# Nanobody substitutions against a NADAR domain-containing protein

The target was a NADAR domain-containing protein from Cyanobacteriota.

Target sequence: MAIYFYKADQPYGCFSNFSPHPVTIDGKQWPTVEHYYQAHKLLGTPDQPLMEMIRQVATPEEAAAIGRDRARTIRADWKTAKRSVMWRGVLTKFLTHLDLQQTLLKTGEEWLIEDSPRDYYWGCGKDGSGQNELGKMLMQVRTQIRNEISQTQRDRID

Starting nanobody, numbered sequentially: EVQLLESGGGLVQPGGSLRLSCAASGFEIDYFEMSWVRQAPGKGPEWVSGIDGFGDSTYYARSVKGRFTISRDNSKNTLYLQMNSLRAEDTAVYYCARKGLLLPYEGLRGGVLYRGQGTLVTVSS

Nothing here was measured: all structures and effects on binding are computed predictions.

## Round 1: Positions 32 and 54

The binder received tryptophan in place of Phe32 in CDR1 and glutamine in place of Phe54 in CDR2. The starting design, the first baseline, had no reliable placement on the target, so its contacts were unknown.

The variant's predicted binding was weaker than the baseline's. It could not be placed reliably either, leaving the cause open.

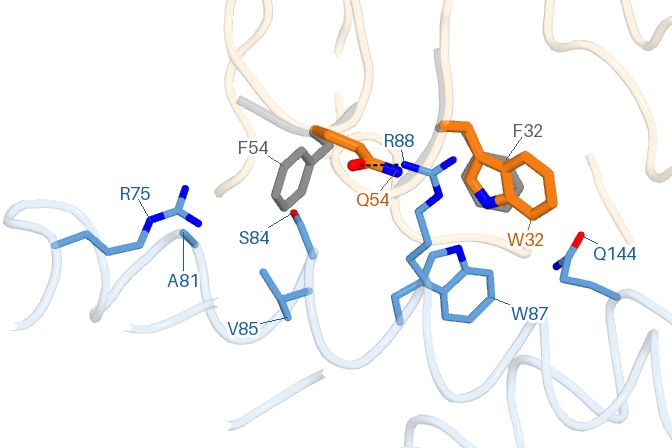
Binder Trp32 and Gln54 near target Ser84, Trp87 and Gln144, with old side chains gray, new ones orange and target residues blue. Throughout, dashed lines are the polar contacts of just the one model drawn; some don't hold up in repeat predictions, and the text doesn't count them.

## Round 2: Position 27

Histidine went in place of the binder's Phe27, a CDR1 residue with no known contacts. The modelled grip was looser than before. Histidine is more polar, but no trustworthy structure tied that to the loss.

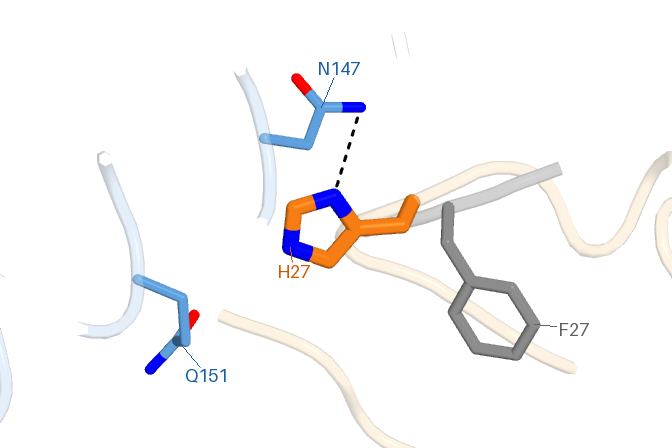
Histidine in place of binder Phe27, with target Asn147 and Gln151.

## Round 3: Position 31

Glutamate in place of the binder's Tyr31, also in CDR1, was predicted to make a poorer binder. An aromatic ring had given way to a negative charge, in surroundings that remained uncertain.

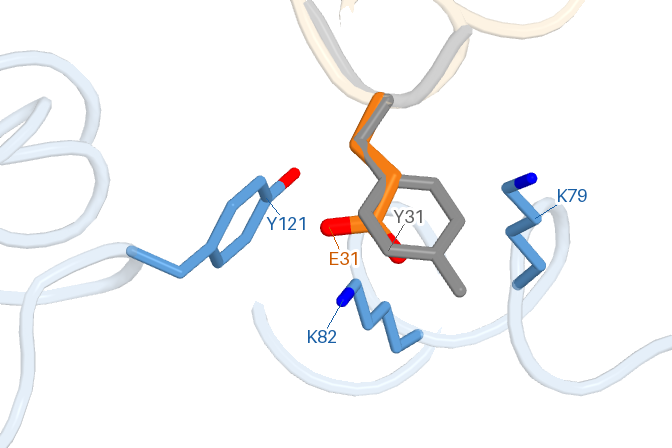
Glutamate in place of binder Tyr31, with target Lys79, Lys82 and Tyr121.

## Round 4: Positions 26 and 101

The binder took glutamine in place of Gly26 in CDR1 and tyrosine in place of Leu101 in CDR3. Computed binding was weaker than in the baseline. Both substitutions added bulk, but their effects could not be separated.

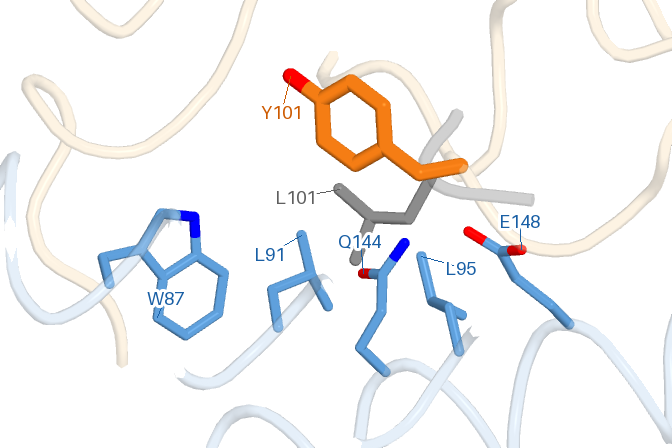
Tyrosine in place of binder Leu101, with target Leu91, Leu95 and Glu148.

## Round 5: Position 27

Tyrosine in place of the binder's Phe27 added a hydroxyl to the ring. The predicted grip loosened, with no dependable contacts to explain why.

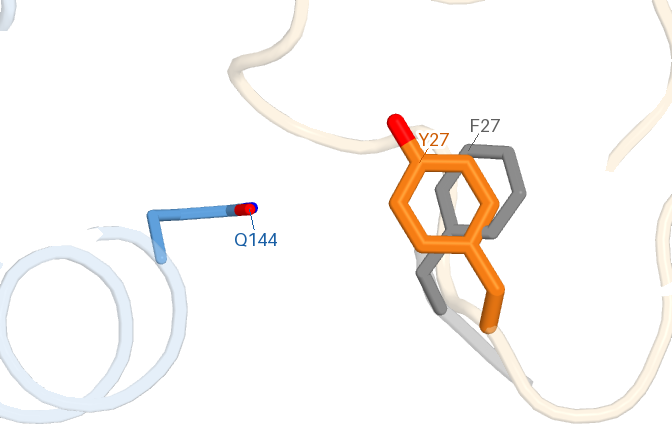
Tyrosine in place of binder Phe27, with target Gln144.

## Round 6: Positions 102 and 112

CDR3 received proline in place of Leu102 and arginine in place of Val112, neither of which had known partners. The pair was predicted to make a far better binder, and this variant became the baseline.

The nanobody now had a credible placement. Its Pro102 rested against target Leu95, while its Arg112 formed salt bridges with target Glu148 and Asp155, lay along Gln151 and hydrogen-bonded to Thr152. Arginine plausibly suited this acidic stretch of helix, and proline may have stiffened the loop, but neither was tested alone.

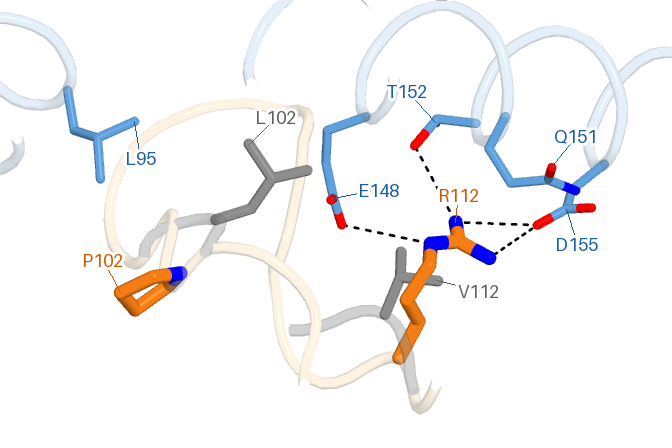
Binder Pro102 and Arg112 replacing leucine and valine, with target Leu95, Glu148 and Asp155.

## Round 7: Position 114

Asparagine went in place of Tyr114, a CDR3 residue hydrogen-bonded to target Glu148. Predicted binding was far weaker than in the baseline, and the placement became uncertain. Asparagine can also donate hydrogen bonds, but probably lacked the reach.

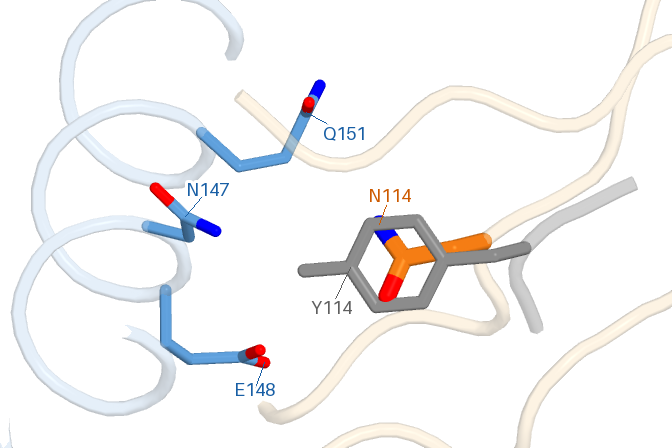
Asparagine in place of binder Tyr114, with target Asn147, Glu148 and Gln151.

## Round 8: Position 108

Glutamine went in place of CDR3's Leu108, which only grazed target Thr152. The modelled grip was tighter than before, and the substitution was kept.

Gln108 made no lasting contact itself, but hydrogen bonds appeared from the binder's Gly26 backbone to target Asn147 and from binder Glu106 to target Thr152. A polar side chain may have better suited this apparently exposed position.

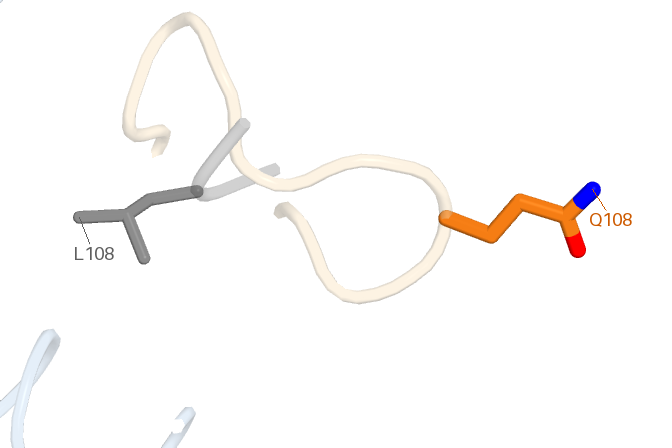
Glutamine in place of binder Leu108, with no target residue close enough to draw.

## Round 9: Positions 31 and 112

The binder took glutamate in place of Tyr31 and histidine in place of Arg112. The tyrosine had lain against target Trp87, Met137 and Gln140, and the arginine had paired with target Glu148 and Asp155.

The result was predicted to be a far poorer binder, with no reliable placement. Lost aromatic packing, lost salt bridges or both could have been responsible, since histidine is shorter than arginine and mostly neutral.

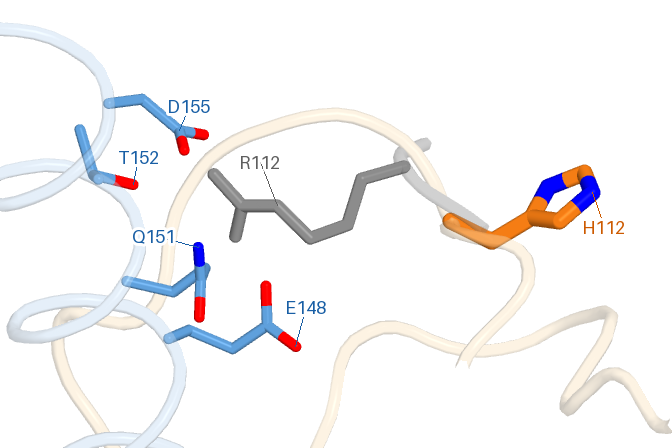
Histidine in place of binder Arg112, with target Glu148, Gln151, Thr152 and Asp155.

## Round 10: Position 101

Glycine went in place of the binder's Leu101, which nestled among target Leu91, Leu95, Gln144, Ile145 and Glu148, its backbone hydrogen-bonded to Glu148.

Computed binding was far weaker than in the baseline, and no convincing complex remained. Removing the side chain likely left a hydrophobic hollow empty and made CDR3 floppier.

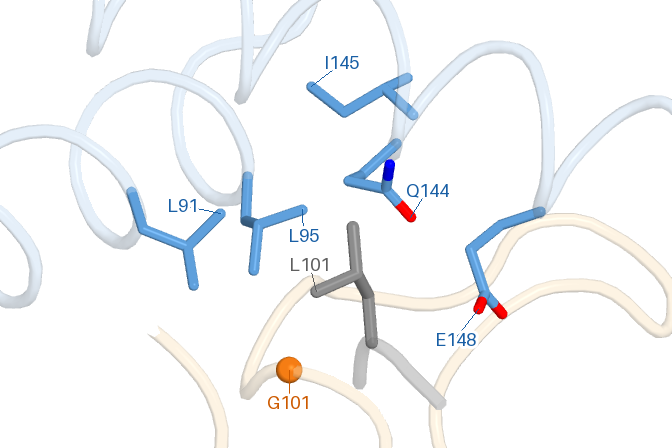
Glycine in place of binder Leu101, with target Leu91, Leu95 and Ile145.

## Round 11: Positions 32 and 54

The binder received isoleucine in place of Phe32 and serine in place of Phe54. Both rings had touched target Trp87, the first also meeting Gln144 and the second Arg83 and Ser84.

The predicted grip was far looser, and the binder's position became doubtful. The smaller side chains probably could not cover Trp87 as well, though their shares of the loss were unknown.

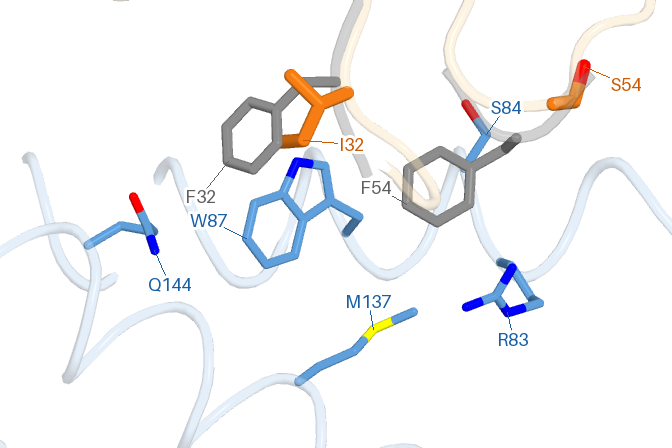
Binder Ile32 and Ser54 replacing phenylalanines, with target Arg83, Ser84, Trp87 and Gln144.

## Round 12: Position 101

Phenylalanine went in place of the binder's Leu101, in the hollow lined by target Leu91, Leu95 and Ile145. This was predicted to make a far poorer binder.

Phe101 kept the backbone hydrogen bond to target Glu148 but lost Leu95 and Ile145, and binder Pro102 also left Leu95. The hydrogen bonds gained in round 8 disappeared. Together with the glycine result, this suggested that the site needed leucine's size and shape as well as its hydrophobicity.

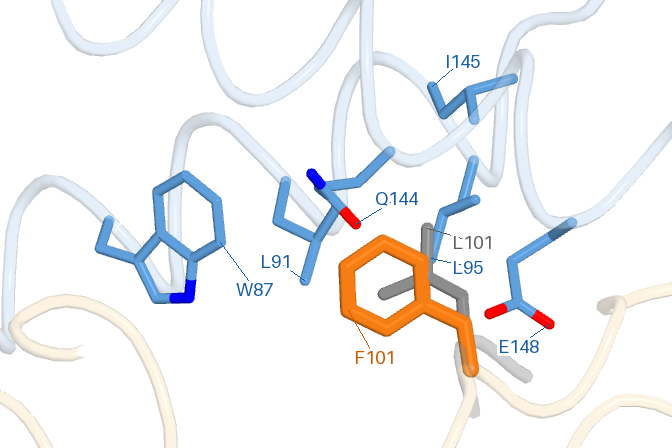
Phenylalanine in place of binder Leu101, with target Leu91, Leu95, Ile145 and Glu148.

## Round 13: Position 106

Leucine went in place of CDR3's Glu106, which hydrogen-bonded to target Thr152. Predicted binding was stronger, and the variant became the baseline.

Leu106 settled against target Ile149 and Thr152, and its backbone hydrogen-bonded to Arg156. Nonpolar packing and the new backbone bond apparently outweighed a side-chain hydrogen bond that water could readily replace.

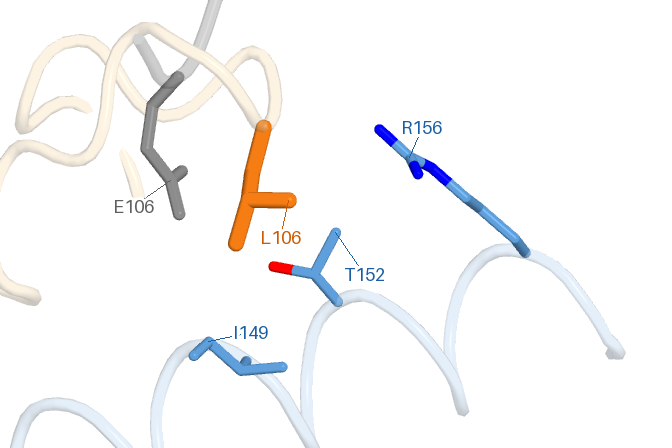
Leucine in place of binder Glu106, with target Ile149, Thr152 and Arg156.

## Round 14: Position 27

Glutamine went in place of the binder's Phe27, which only brushed target Gln140 and Gln144. The modelled grip was looser than before.

Gln27 touched target Asn147, binder Glu1 reached target Gln151, and binder Asp56 paired with target Arg83. However, binder Val2 left target Asn147, and the Gly26 backbone lost its hydrogen bonds to target Gln144 and Asn147. Since histidine and tyrosine had also fared worse, a wholly nonpolar ring may have helped shape CDR1.

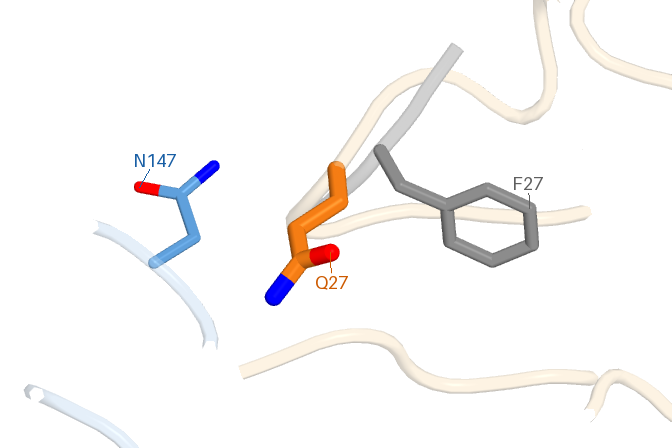
Glutamine in place of binder Phe27, with target Asn147.

## Round 15: Position 98

Asparagine went in place of CDR3's Arg98, which hydrogen-bonded to target Gln144. The prediction was a far poorer binder.

Asn98, probably too short, found no steady partner. Binder Glu28 and Asp30 gained backbone hydrogen bonds, but Asp30 lost its salt bridge to target Arg83, and binder Gly26 its bond to target Gln144. The arginine may therefore also have helped position CDR1.

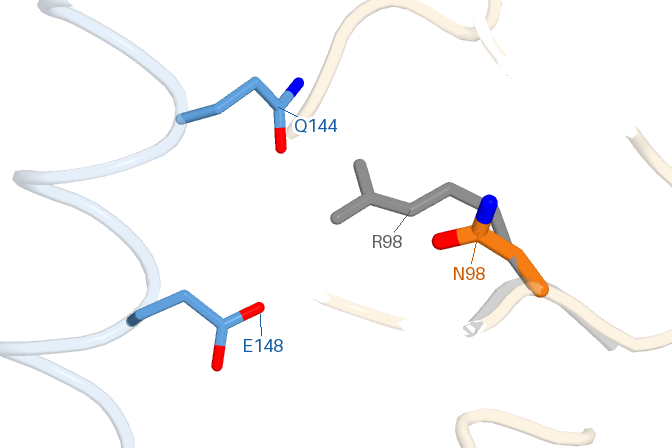
Asparagine in place of binder Arg98, with target Gln144 and Glu148.

## Round 16: Position 31

Phenylalanine in place of the binder's Tyr31 removed the hydroxyl from a ring lying against target Trp87, Met137 and Gln140. Computed binding was weaker than in the baseline.

Phe31 kept those partners and added target Arg83, which paired with binder Glu28 but parted from binder Phe54. Binder Val2 and Gly26 lost hold of target Asn147. The hydroxyl may have influenced how the loop sat, though these mixed changes gave no clear explanation.

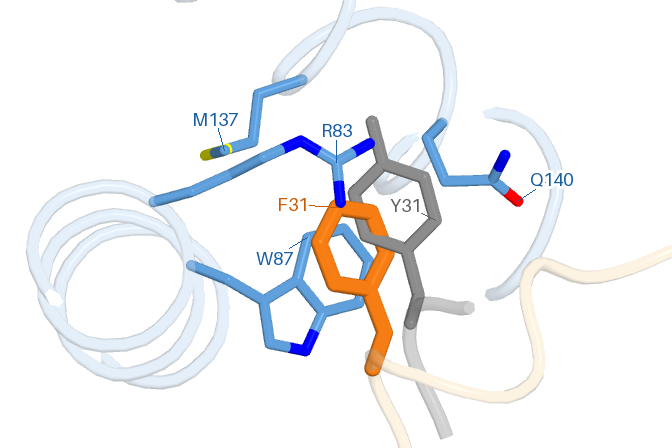
Phenylalanine in place of binder Tyr31, with target Arg83, Trp87, Met137 and Gln140.

## Round 17: Position 108

Tryptophan went in place of the binder's Gln108, which lay just within reach of target Thr152. The predicted grip loosened. Trp108 found no stable contact, so its large ring was probably left facing water.

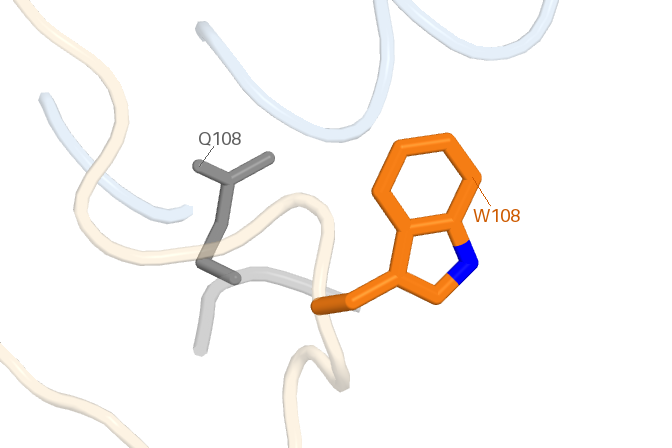
Tryptophan in place of binder Gln108, with no target residue close enough to draw.

## Round 18: Position 108

Histidine went in place of the same Gln108, at the fringe of target Thr152. Binding was predicted to be about unchanged, and the baseline kept glutamine. His108 made no lasting contact either, consistent with an exposed position preferring polar residues to leucine or tryptophan.

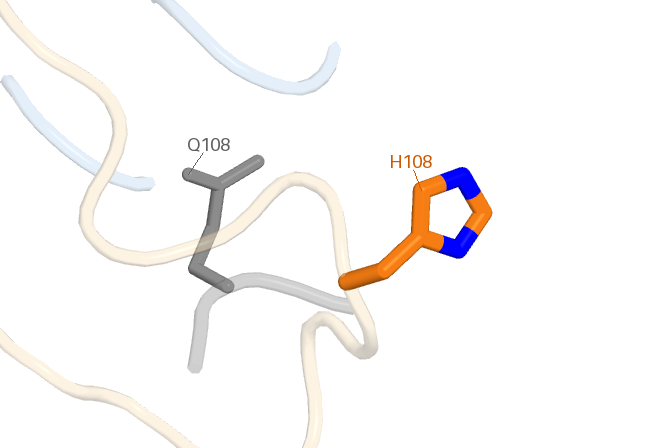
Histidine in place of binder Gln108, with no target residue close enough to draw.

## What the predictions favor

The best design overall was: EVQLLESGGGLVQPGGSLRLSCAASGFEIDYFEMSWVRQAPGKGPEWVSGIDGFGDSTYYARSVKGRFTISRDNSKNTLYLQMNSLRAEDTAVYYCARKGLPLPYLGQRGGRLYRGQGTLVTVSS

It carried Pro102, Leu106, Gln108 and Arg112 and was predicted to bind far better than the start, with moderate confidence in the modelled interface.

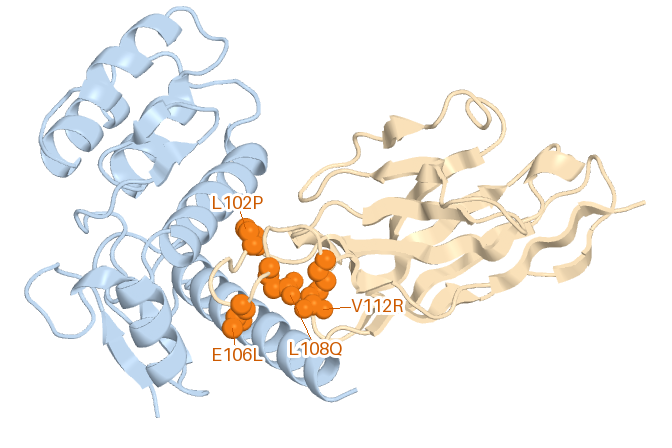
The final complex, with the target pale blue, the binder pale orange and the substituted side chains as orange spheres.

In CDR3, the predictions favor leucine at 101, fitted among target Leu91, Leu95 and Ile145, with further nonpolar packing from binder Pro102 and Leu106. They also favor long side chains that reach the target's polar groups: Arg98 for target Gln144, Tyr114 for target Glu148, and Arg112 for target Glu148 and Asp155.

Around target Trp87, they favor the binder's aromatic Tyr31, Phe32 and Phe54, although the two phenylalanines were only changed together. At the margins, binder position 27 does best as phenylalanine and 108 as a polar residue.

They argue against shortening the residues at 98 or 114, stripping away the rings around target Trp87, putting glycine or an aromatic ring at 101, and placing hydrophobic bulk at 108.